A methionine sits on a short helix of the DUF2695 domain-containing protein from Mycobacterium, in a site that also presents two valines, a phenylalanine and several acidic side chains. This protein is the target of an 86-residue helical minibinder. All structures and binding outcomes described here come from computation, and none has been measured.

Target sequence: MATSSDKERRKQLRDAYKQAEREAGPKLTRIDYEQLEDLLDYLEEQFDEEPCDHSARHAQRWAESRHIAWAGLAPELQEFGGYCDCEIVMNVVPEEVFG

Starting binder sequence: SEEEDEERLFKFFLKVLAEEGEDHVEDVKEKFPEKTEEEIMEMMKEIAREEIAILVRNGPINITYDQFKKFLKRVARKLKKKLAAQ

Predicted starting complex, target first:
């Protein structure tokens, strides 16, 4: 019983709140955590050579190269605020999407 | 200019790091106990400089506090990946 410190209890409450928030909000179903990380790393690599043009051209290129249907993925990214490549990098946070 | 925007955003990052970064630094230190908190902080700042340069060149230069909290999570994630690869 002494193992449930105030710090550990607060962490458990915080984790439960974050879980409930994720369950209530938008979902990312077309890719998993590791695929999202790969996407974000890919986008930043492309930015070194080809700047964001305020479209999702690099994300679309990534999806096509991994045989992921862009038509299904794009609306889900947009629900998280990712309408263009730079917004995807800024707003689609793996830890917030998946936990 | 890009240089001015980078300096402004980095200063704002430092404020966010000071205010919101403790849990992230503790998490990194728990996973990589051979690193001091000072070392972790400096590595996070270096990653942030690189990421801010990308943002200024490719994205919005007006970034909210809440977006910087998300940015901080990304910096911490990149640091953990970098350390795990060593």
């Amino acid at each position: 019983m002494a193992t449930s410190s105030d710090k550990e209890r607060r962490k458990q409450l915080r984790d439960a709140y974050k879980q409930a928030e994720r369950e209530a909000g938008p979902k990312l179903t077309r890719i998993d955590y590791e695929q999202l990380e790969d996407l974000l790393d890919y986008l930043e690599e492309q930015f070194d050579e080809e700047p964001c043009d305020h479209s999702a051209r690099h994300a679309q290129r990534w999806a096509e190269s991994r045989h992921i249907a862009w038509a299904g993925l794009a609306p889900e990214l947009q629900e998280f605020g990712g309408y263009c490549d730079c917004e995807i990098v800024m707003n689609v946070v793996p830890e917030e999407v998946f936990g | 200019s890009e240089e001015e925007d980078e300096e402004r955003l980095f200063k704002f990052f430092l404020k966010v790091l000071a205010e919101e970064g403790e849990d992230h630094v503790e998490d990194v230190k728990e996973k990589f106990p051979e690193k001091t908190e000072e070392e972790i902080m400096e590595m996070m700042k270096e990653i942030a400089r690189e990421e801010i340069a990308i943002l200024v060149r490719n994205g919005p230069i007006n970034i909210t506090y809440d977006q910087f909290k998300k940015f901080l999570k990304r910096v911490a994630r990149k640091l953990k990946k970098k350390l795990a690869a060593q």

In the starting model, binder helix 2 rests against the target's Phe47 and Met90, while helix 3 turns lysines and arginines toward the target's Glu37, Asp41, Glu44 and Glu96. Each mutant is made from, and compared with, the best design so far, called the parent. All swaps are in the binder.

The R74F mutant is predicted to bind far worse than the starting design. Arg74, on binder helix 3, forms a salt bridge with the target's Glu44 and lies against its Val89, hydrogen bonding to that residue's backbone. Phenylalanine can make neither polar interaction, a likely reason for the loss, although the mutant cannot be placed reliably on the target.

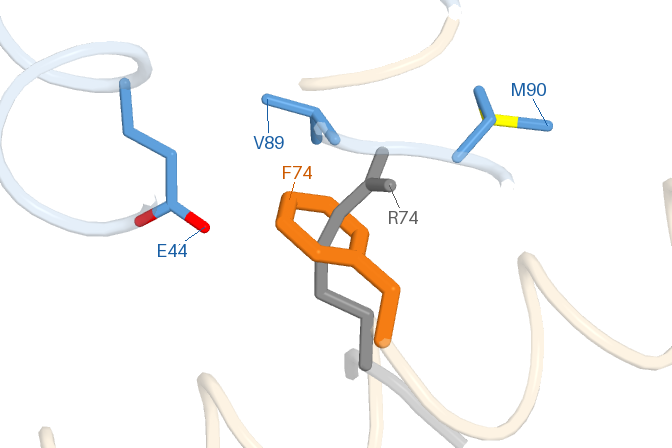
R74F is shown with the old side chain in gray, the new one in orange and target residues Glu44, Val89 and Met90 in blue. Dashes in these pictures mark polar contacts in a single prediction; the discussion ignores those that don't recur across predictions.

Combining E51R with R74V reduces predicted binding. Arginine in place of Glu51 on binder helix 2 might relieve repulsion from the target's Glu44, but valine gives up the salt bridge from position 74 to that same glutamate. The modelled arrangement is too uncertain to show any compensation.

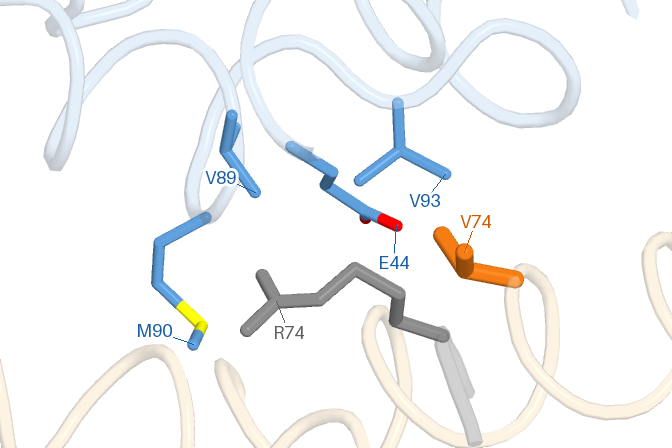
R74V is shown beside target residues Glu44, Val89, Met90 and Val93.

With K70L and R77N, predicted affinity decreases sharply. In the parent, these helix 3 residues pair with the target's Glu96 and Glu37, respectively. No dependable complex emerges, but removing two positive charges opposite an acidic surface is a plausible cause.

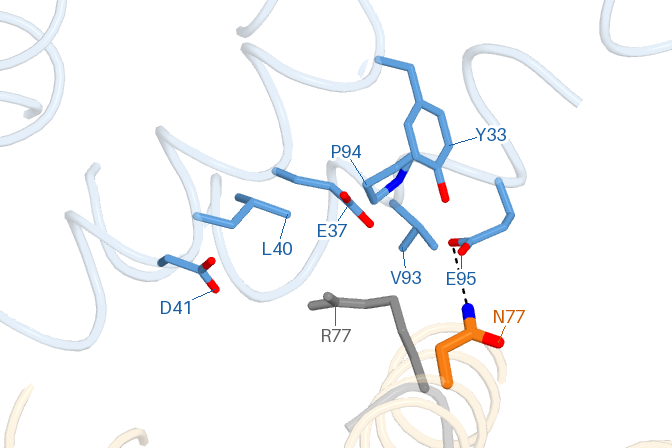
R77N appears with target residues including Glu37, Asp41 and Glu95.

The predicted effect of R74F with R77I is strongly negative. Hydrophobic side chains replace the arginines that bridge to the target's Glu44 and Glu37, and the binder's position becomes uncertain. Since R74F alone is already very costly, the share due to R77I is unknown.

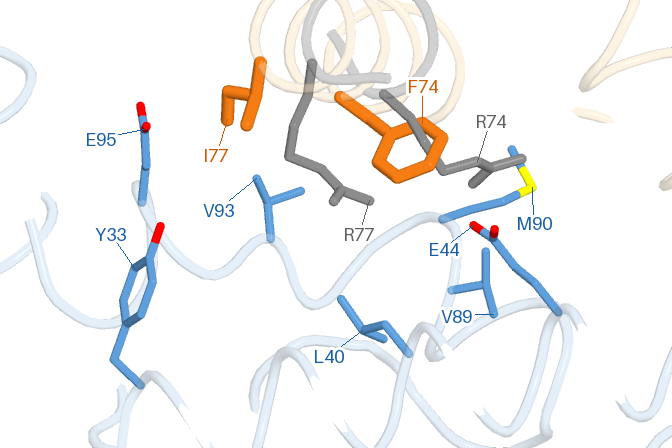
R74F and R77I are drawn near the target's Leu40, Glu44, Val89 and Glu95.

N58K is predicted to weaken binding greatly. Asn58, on binder helix 2, fits against the target's Phe47 and Pro51 and hydrogen bonds to the backbone of its Cys52. A long, charged lysine probably suits this close approach poorly, though its own contacts cannot be assigned with confidence.

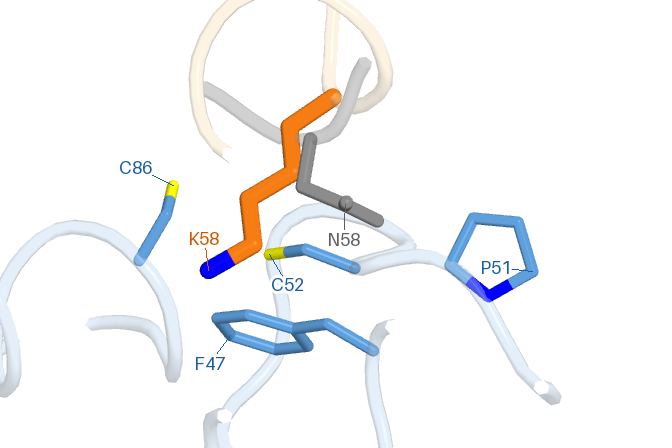
N58K is laid onto the parent's pose beside target residues Phe47, Pro51, Cys52 and Cys86.

A mutant carrying L55W and Q67G is predicted to bind much worse. The binder's Leu55 normally touches the target's Met90, and its Gln67 hydrogen bonds to the target's Asn91. Tryptophan may crowd the methionine and glycine may loosen helix 3, but there is no trustworthy structure to decide between these ideas.

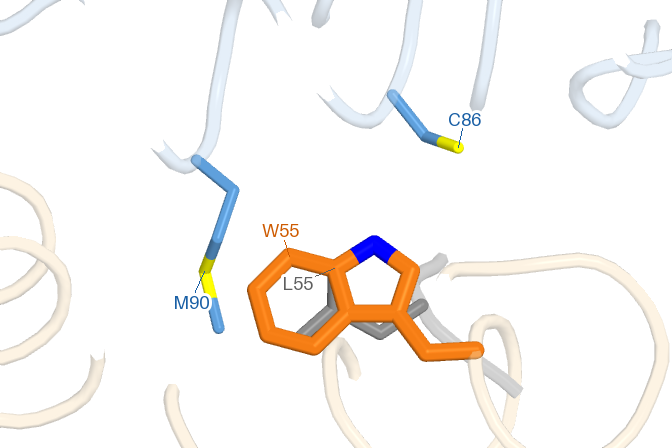
L55W is shown with the target's Cys86 and Met90.

Predicted binding is also greatly reduced by Q67E with R77Q. The parent residues engage the target's Asn91 and Glu37, while the mutant's contacts are unresolved. Both swaps make helix 3 less positive, which presumably suits the acidic target less well.

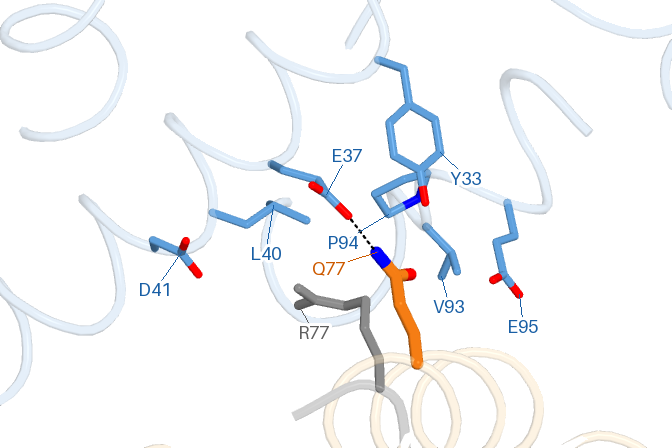
R77Q appears near target residues Glu37, Asp41 and Glu95.

P60R together with F68M is predicted to strengthen binding greatly. Pro60, in the binder loop after helix 2, only grazes the target's Cys86, whereas arginine lies along its Cys86, Glu87 and Met90 and forms a salt bridge with Glu87. Binder position 68 makes no lasting target contact with either side chain, so the loop offers the more visible explanation, though neither swap is isolated. Elsewhere, the binder's Arg77 gains a bridge to the target's Asp41, while links to the target's Lys7 and Asn91 lapse. This mutant becomes the parent.

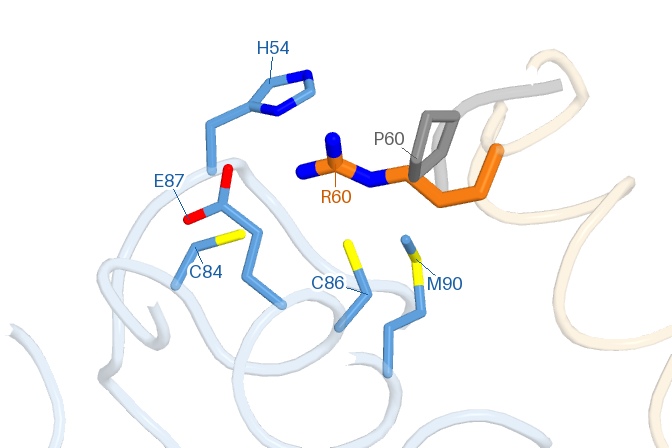
P60R is drawn with target residues including Cys86, Glu87 and Met90.

Adding E26D and K73I produces a large increase in predicted affinity. On binder helix 1, Asp26 makes a salt bridge with the target's Lys7, where the parent's Glu26 has no stable partner. On helix 3, Ile73 gives up the lysine's bridge to the target's Glu96 but covers its Val93, Glu95 and Glu96, and a branched hydrocarbon plausibly suits that valine. The binder also regains its hydrogen bond to the target's Asn91. The credit cannot be divided, and both swaps are carried forward.

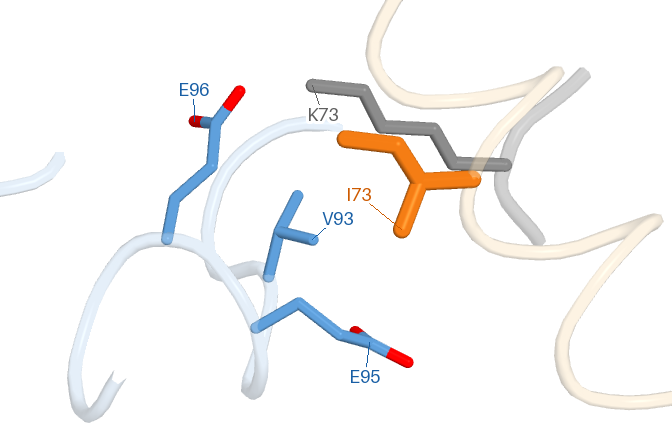
K73I is shown against the target's Val93, Glu95 and Glu96.

R60N improves predicted binding. In this parent, the binder's Arg60 touches the target's Cys86 and Met90 but no longer bridges to Glu87, and asparagine keeps only the Met90 contact. Nearby, the binder's Asn58 now settles against the target's Cys52 and gains a backbone hydrogen bond to its His54. The smaller loop residue may therefore help by letting its neighbour seat better. Asn60 is retained.

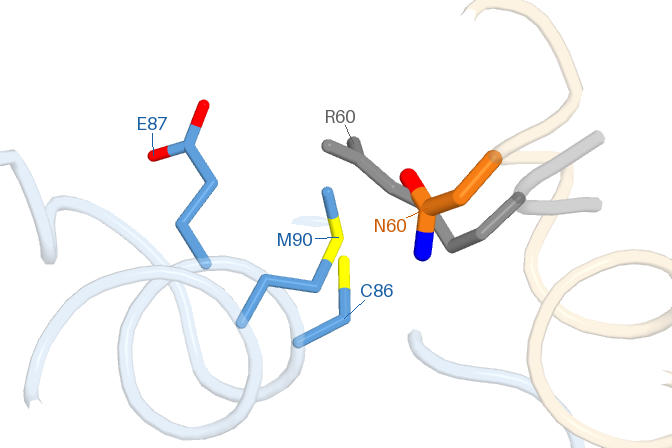
R60N appears beside target residues Cys86, Glu87 and Met90.

The K70H and K81Y mutant is predicted to bind far worse. Histidine keeps a contact with the target's Val93 but loses those with Asn91 and Glu96, including the salt bridge. Tyrosine offers a hydrogen bond to the target's Glu37 in place of bridges to Glu37 and Asp41. Lost charge pairing along helix 3 is the likely cost.

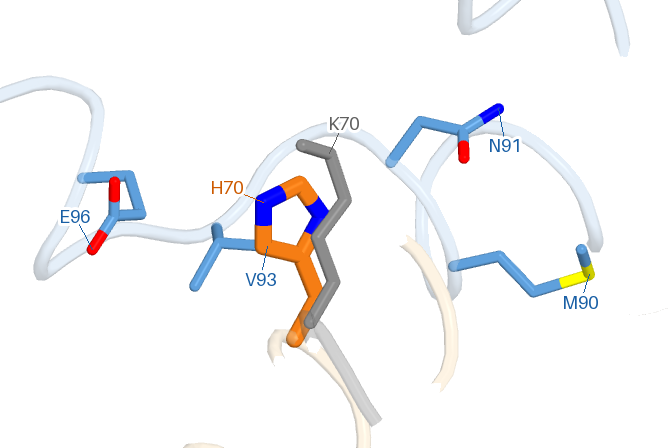
K70H is drawn with the target's Met90, Asn91, Val93 and Glu96.

For N58L, the predicted effect is negative. Leucine rests on the target's Phe47 and Pro51, but the hydrogen bonds to its Cys52 and His54 disappear, and the binder's Ile54 and Asn60 lose their packing. Hydrophobic contact apparently cannot replace the polar fit of asparagine, in keeping with the N58K result.

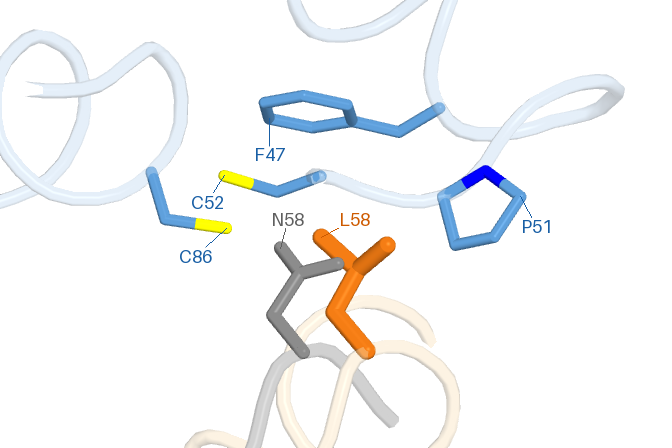
N58L is shown among target residues Phe47, Pro51, Cys52 and Cys86.

R57M leaves predicted binding essentially unchanged. Arg57, on binder helix 2, hydrogen bonds to the backbone of the target's Phe47, whereas methionine leans on that phenylalanine and on Pro51. The exchange seems about even, and the parent keeps arginine.

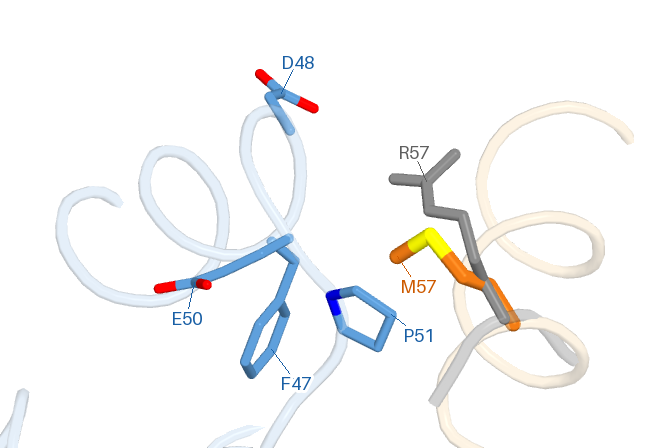
R57M appears with the target's Phe47, Asp48, Glu50 and Pro51.

Together, N60I and R74I are predicted to weaken binding severely. In the binder loop, Ile60 touches the target's Cys86 instead of Met90. The binder's Ile74 meets the target's Val93 but abandons its Glu44 and Val89, and the bridge from binder Lys70 to target Glu96 also goes. The result fits the other replacements of Arg74, although the loop swap may contribute.

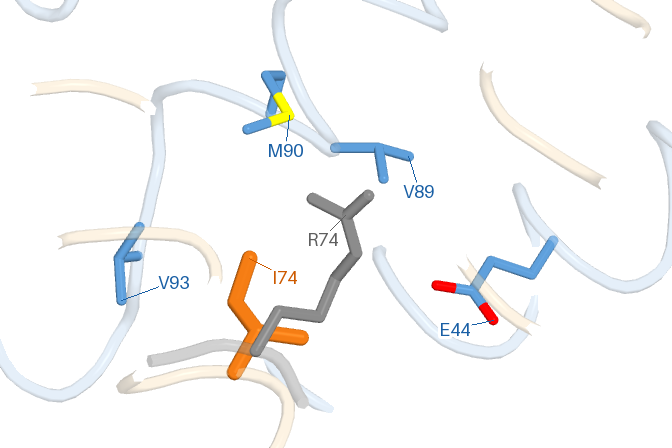
R74I is drawn near target residues Glu44, Val89, Met90 and Val93.

Predicted affinity holds about level with K81R. Lys81, late in binder helix 3, bridges to the target's Glu37 and Asp41, while arginine pairs with Asp41 alone. Keeping the positive charge may be sufficient here. The swap is not adopted.

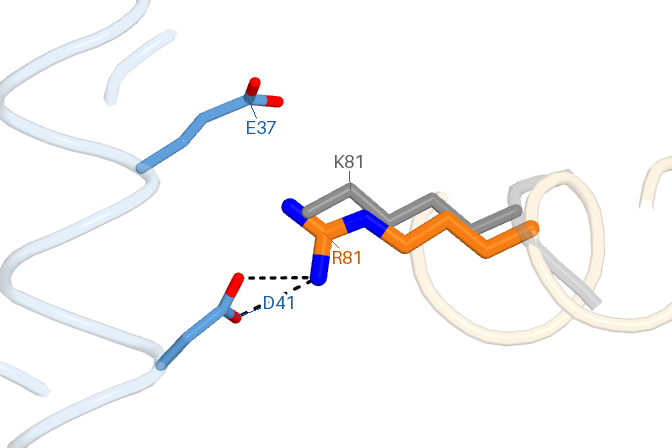
K81R is shown with the target's Glu37 and Asp41.

When K70H is paired with R77N, predicted binding is greatly reduced. His70 again lacks the bridge to the target's Glu96. The binder's Arg77, which in this parent spans the target's Glu37, Pro94 and Glu95 and bridges to Glu95, gives way to an asparagine with only a hydrogen bond to Glu95. Shorter, largely neutral side chains appear to serve this acidic patch poorly.

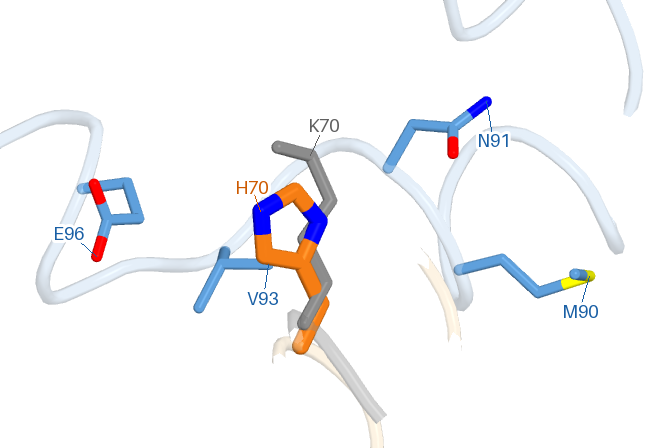
K70H appears beside target residues Met90, Asn91, Val93 and Glu96.

The predicted effect of M43E with I61V is neutral. Neither binder position, one in helix 2 and the other in the following loop, contacts the target consistently before or after the swap, which may explain the indifference. The parent stands.

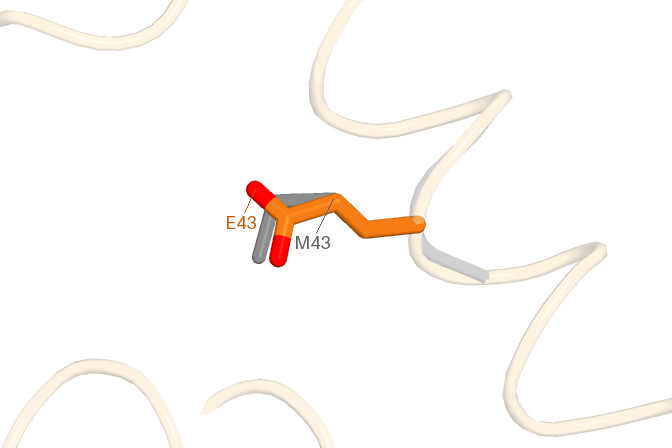
M43E is shown with no target residue close enough to be drawn.

The Q67K mutant is predicted to bind about as well as the parent. Lysine trades the hydrogen bond to the target's Asn91 for packing against its Met90 and Asn91, while the binder's Lys70 loses some packing and its Asn58 loses the bond to the target's His54. Gains and losses seem to cancel, and glutamine stays.

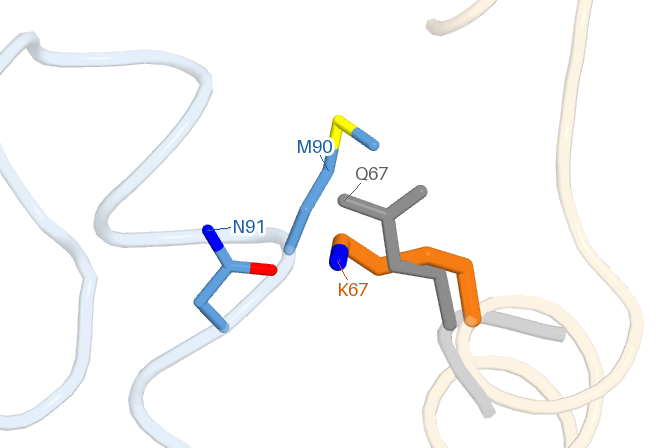
Q67K is drawn with the target's Met90 and Asn91.

The best design overall is the R60N mutant, which differs from the start by E26D, P60N, F68M and K73I. It is predicted to bind far better than the starting design, and its interface is modelled with confidence.

Final binder sequence: SEEEDEERLFKFFLKVLAEEGEDHVDDVKEKFPEKTEEEIMEMMKEIAREEIAILVRNGNINITYDQMKKFLIRVARKLKKKLAAQ

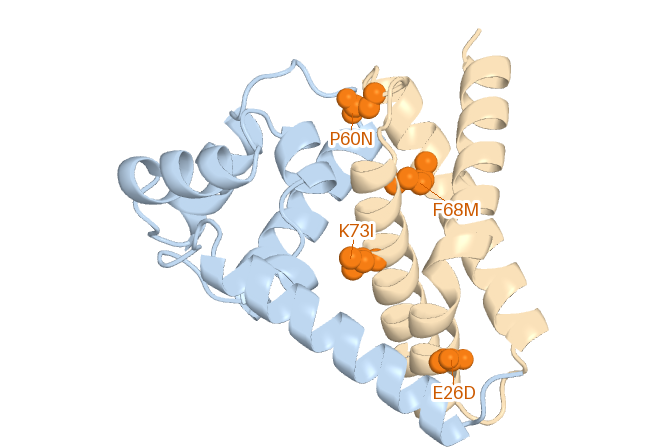
The whole final complex is shown with the target in pale blue, the binder in pale orange and the side chains changed by E26D, P60N, F68M and K73I as orange spheres.

The predictions favor a binder whose helix 3 meets the target's acidic surface with long, positive side chains. The clearest case is the binder's Arg74, which engages both the target's Glu44 and its Val89 backbone. The binder's Lys70, Arg77 and a basic residue at 81 also appear valuable, though their charges are only ever removed in double mutants. Binder position 73 accommodates isoleucine against the target's Val93, favored jointly with an aspartate at 26 facing the target's Lys7.

On binder helix 2, the models favor asparagine at 58 for its hydrogen bonds to the target loop, with Ile54 and Leu55 resting on the target's Phe47 and Met90. At binder loop position 60, asparagine is preferred to arginine, while positions 43, 57, 61 and 67 tolerate at least one alternative. The changes to avoid are hydrophobic replacements for Arg74, lysine or leucine at 58, tryptophan at 55 combined with glycine at 67, and paired swaps that strip positive charge from positions 70, 77 and 81.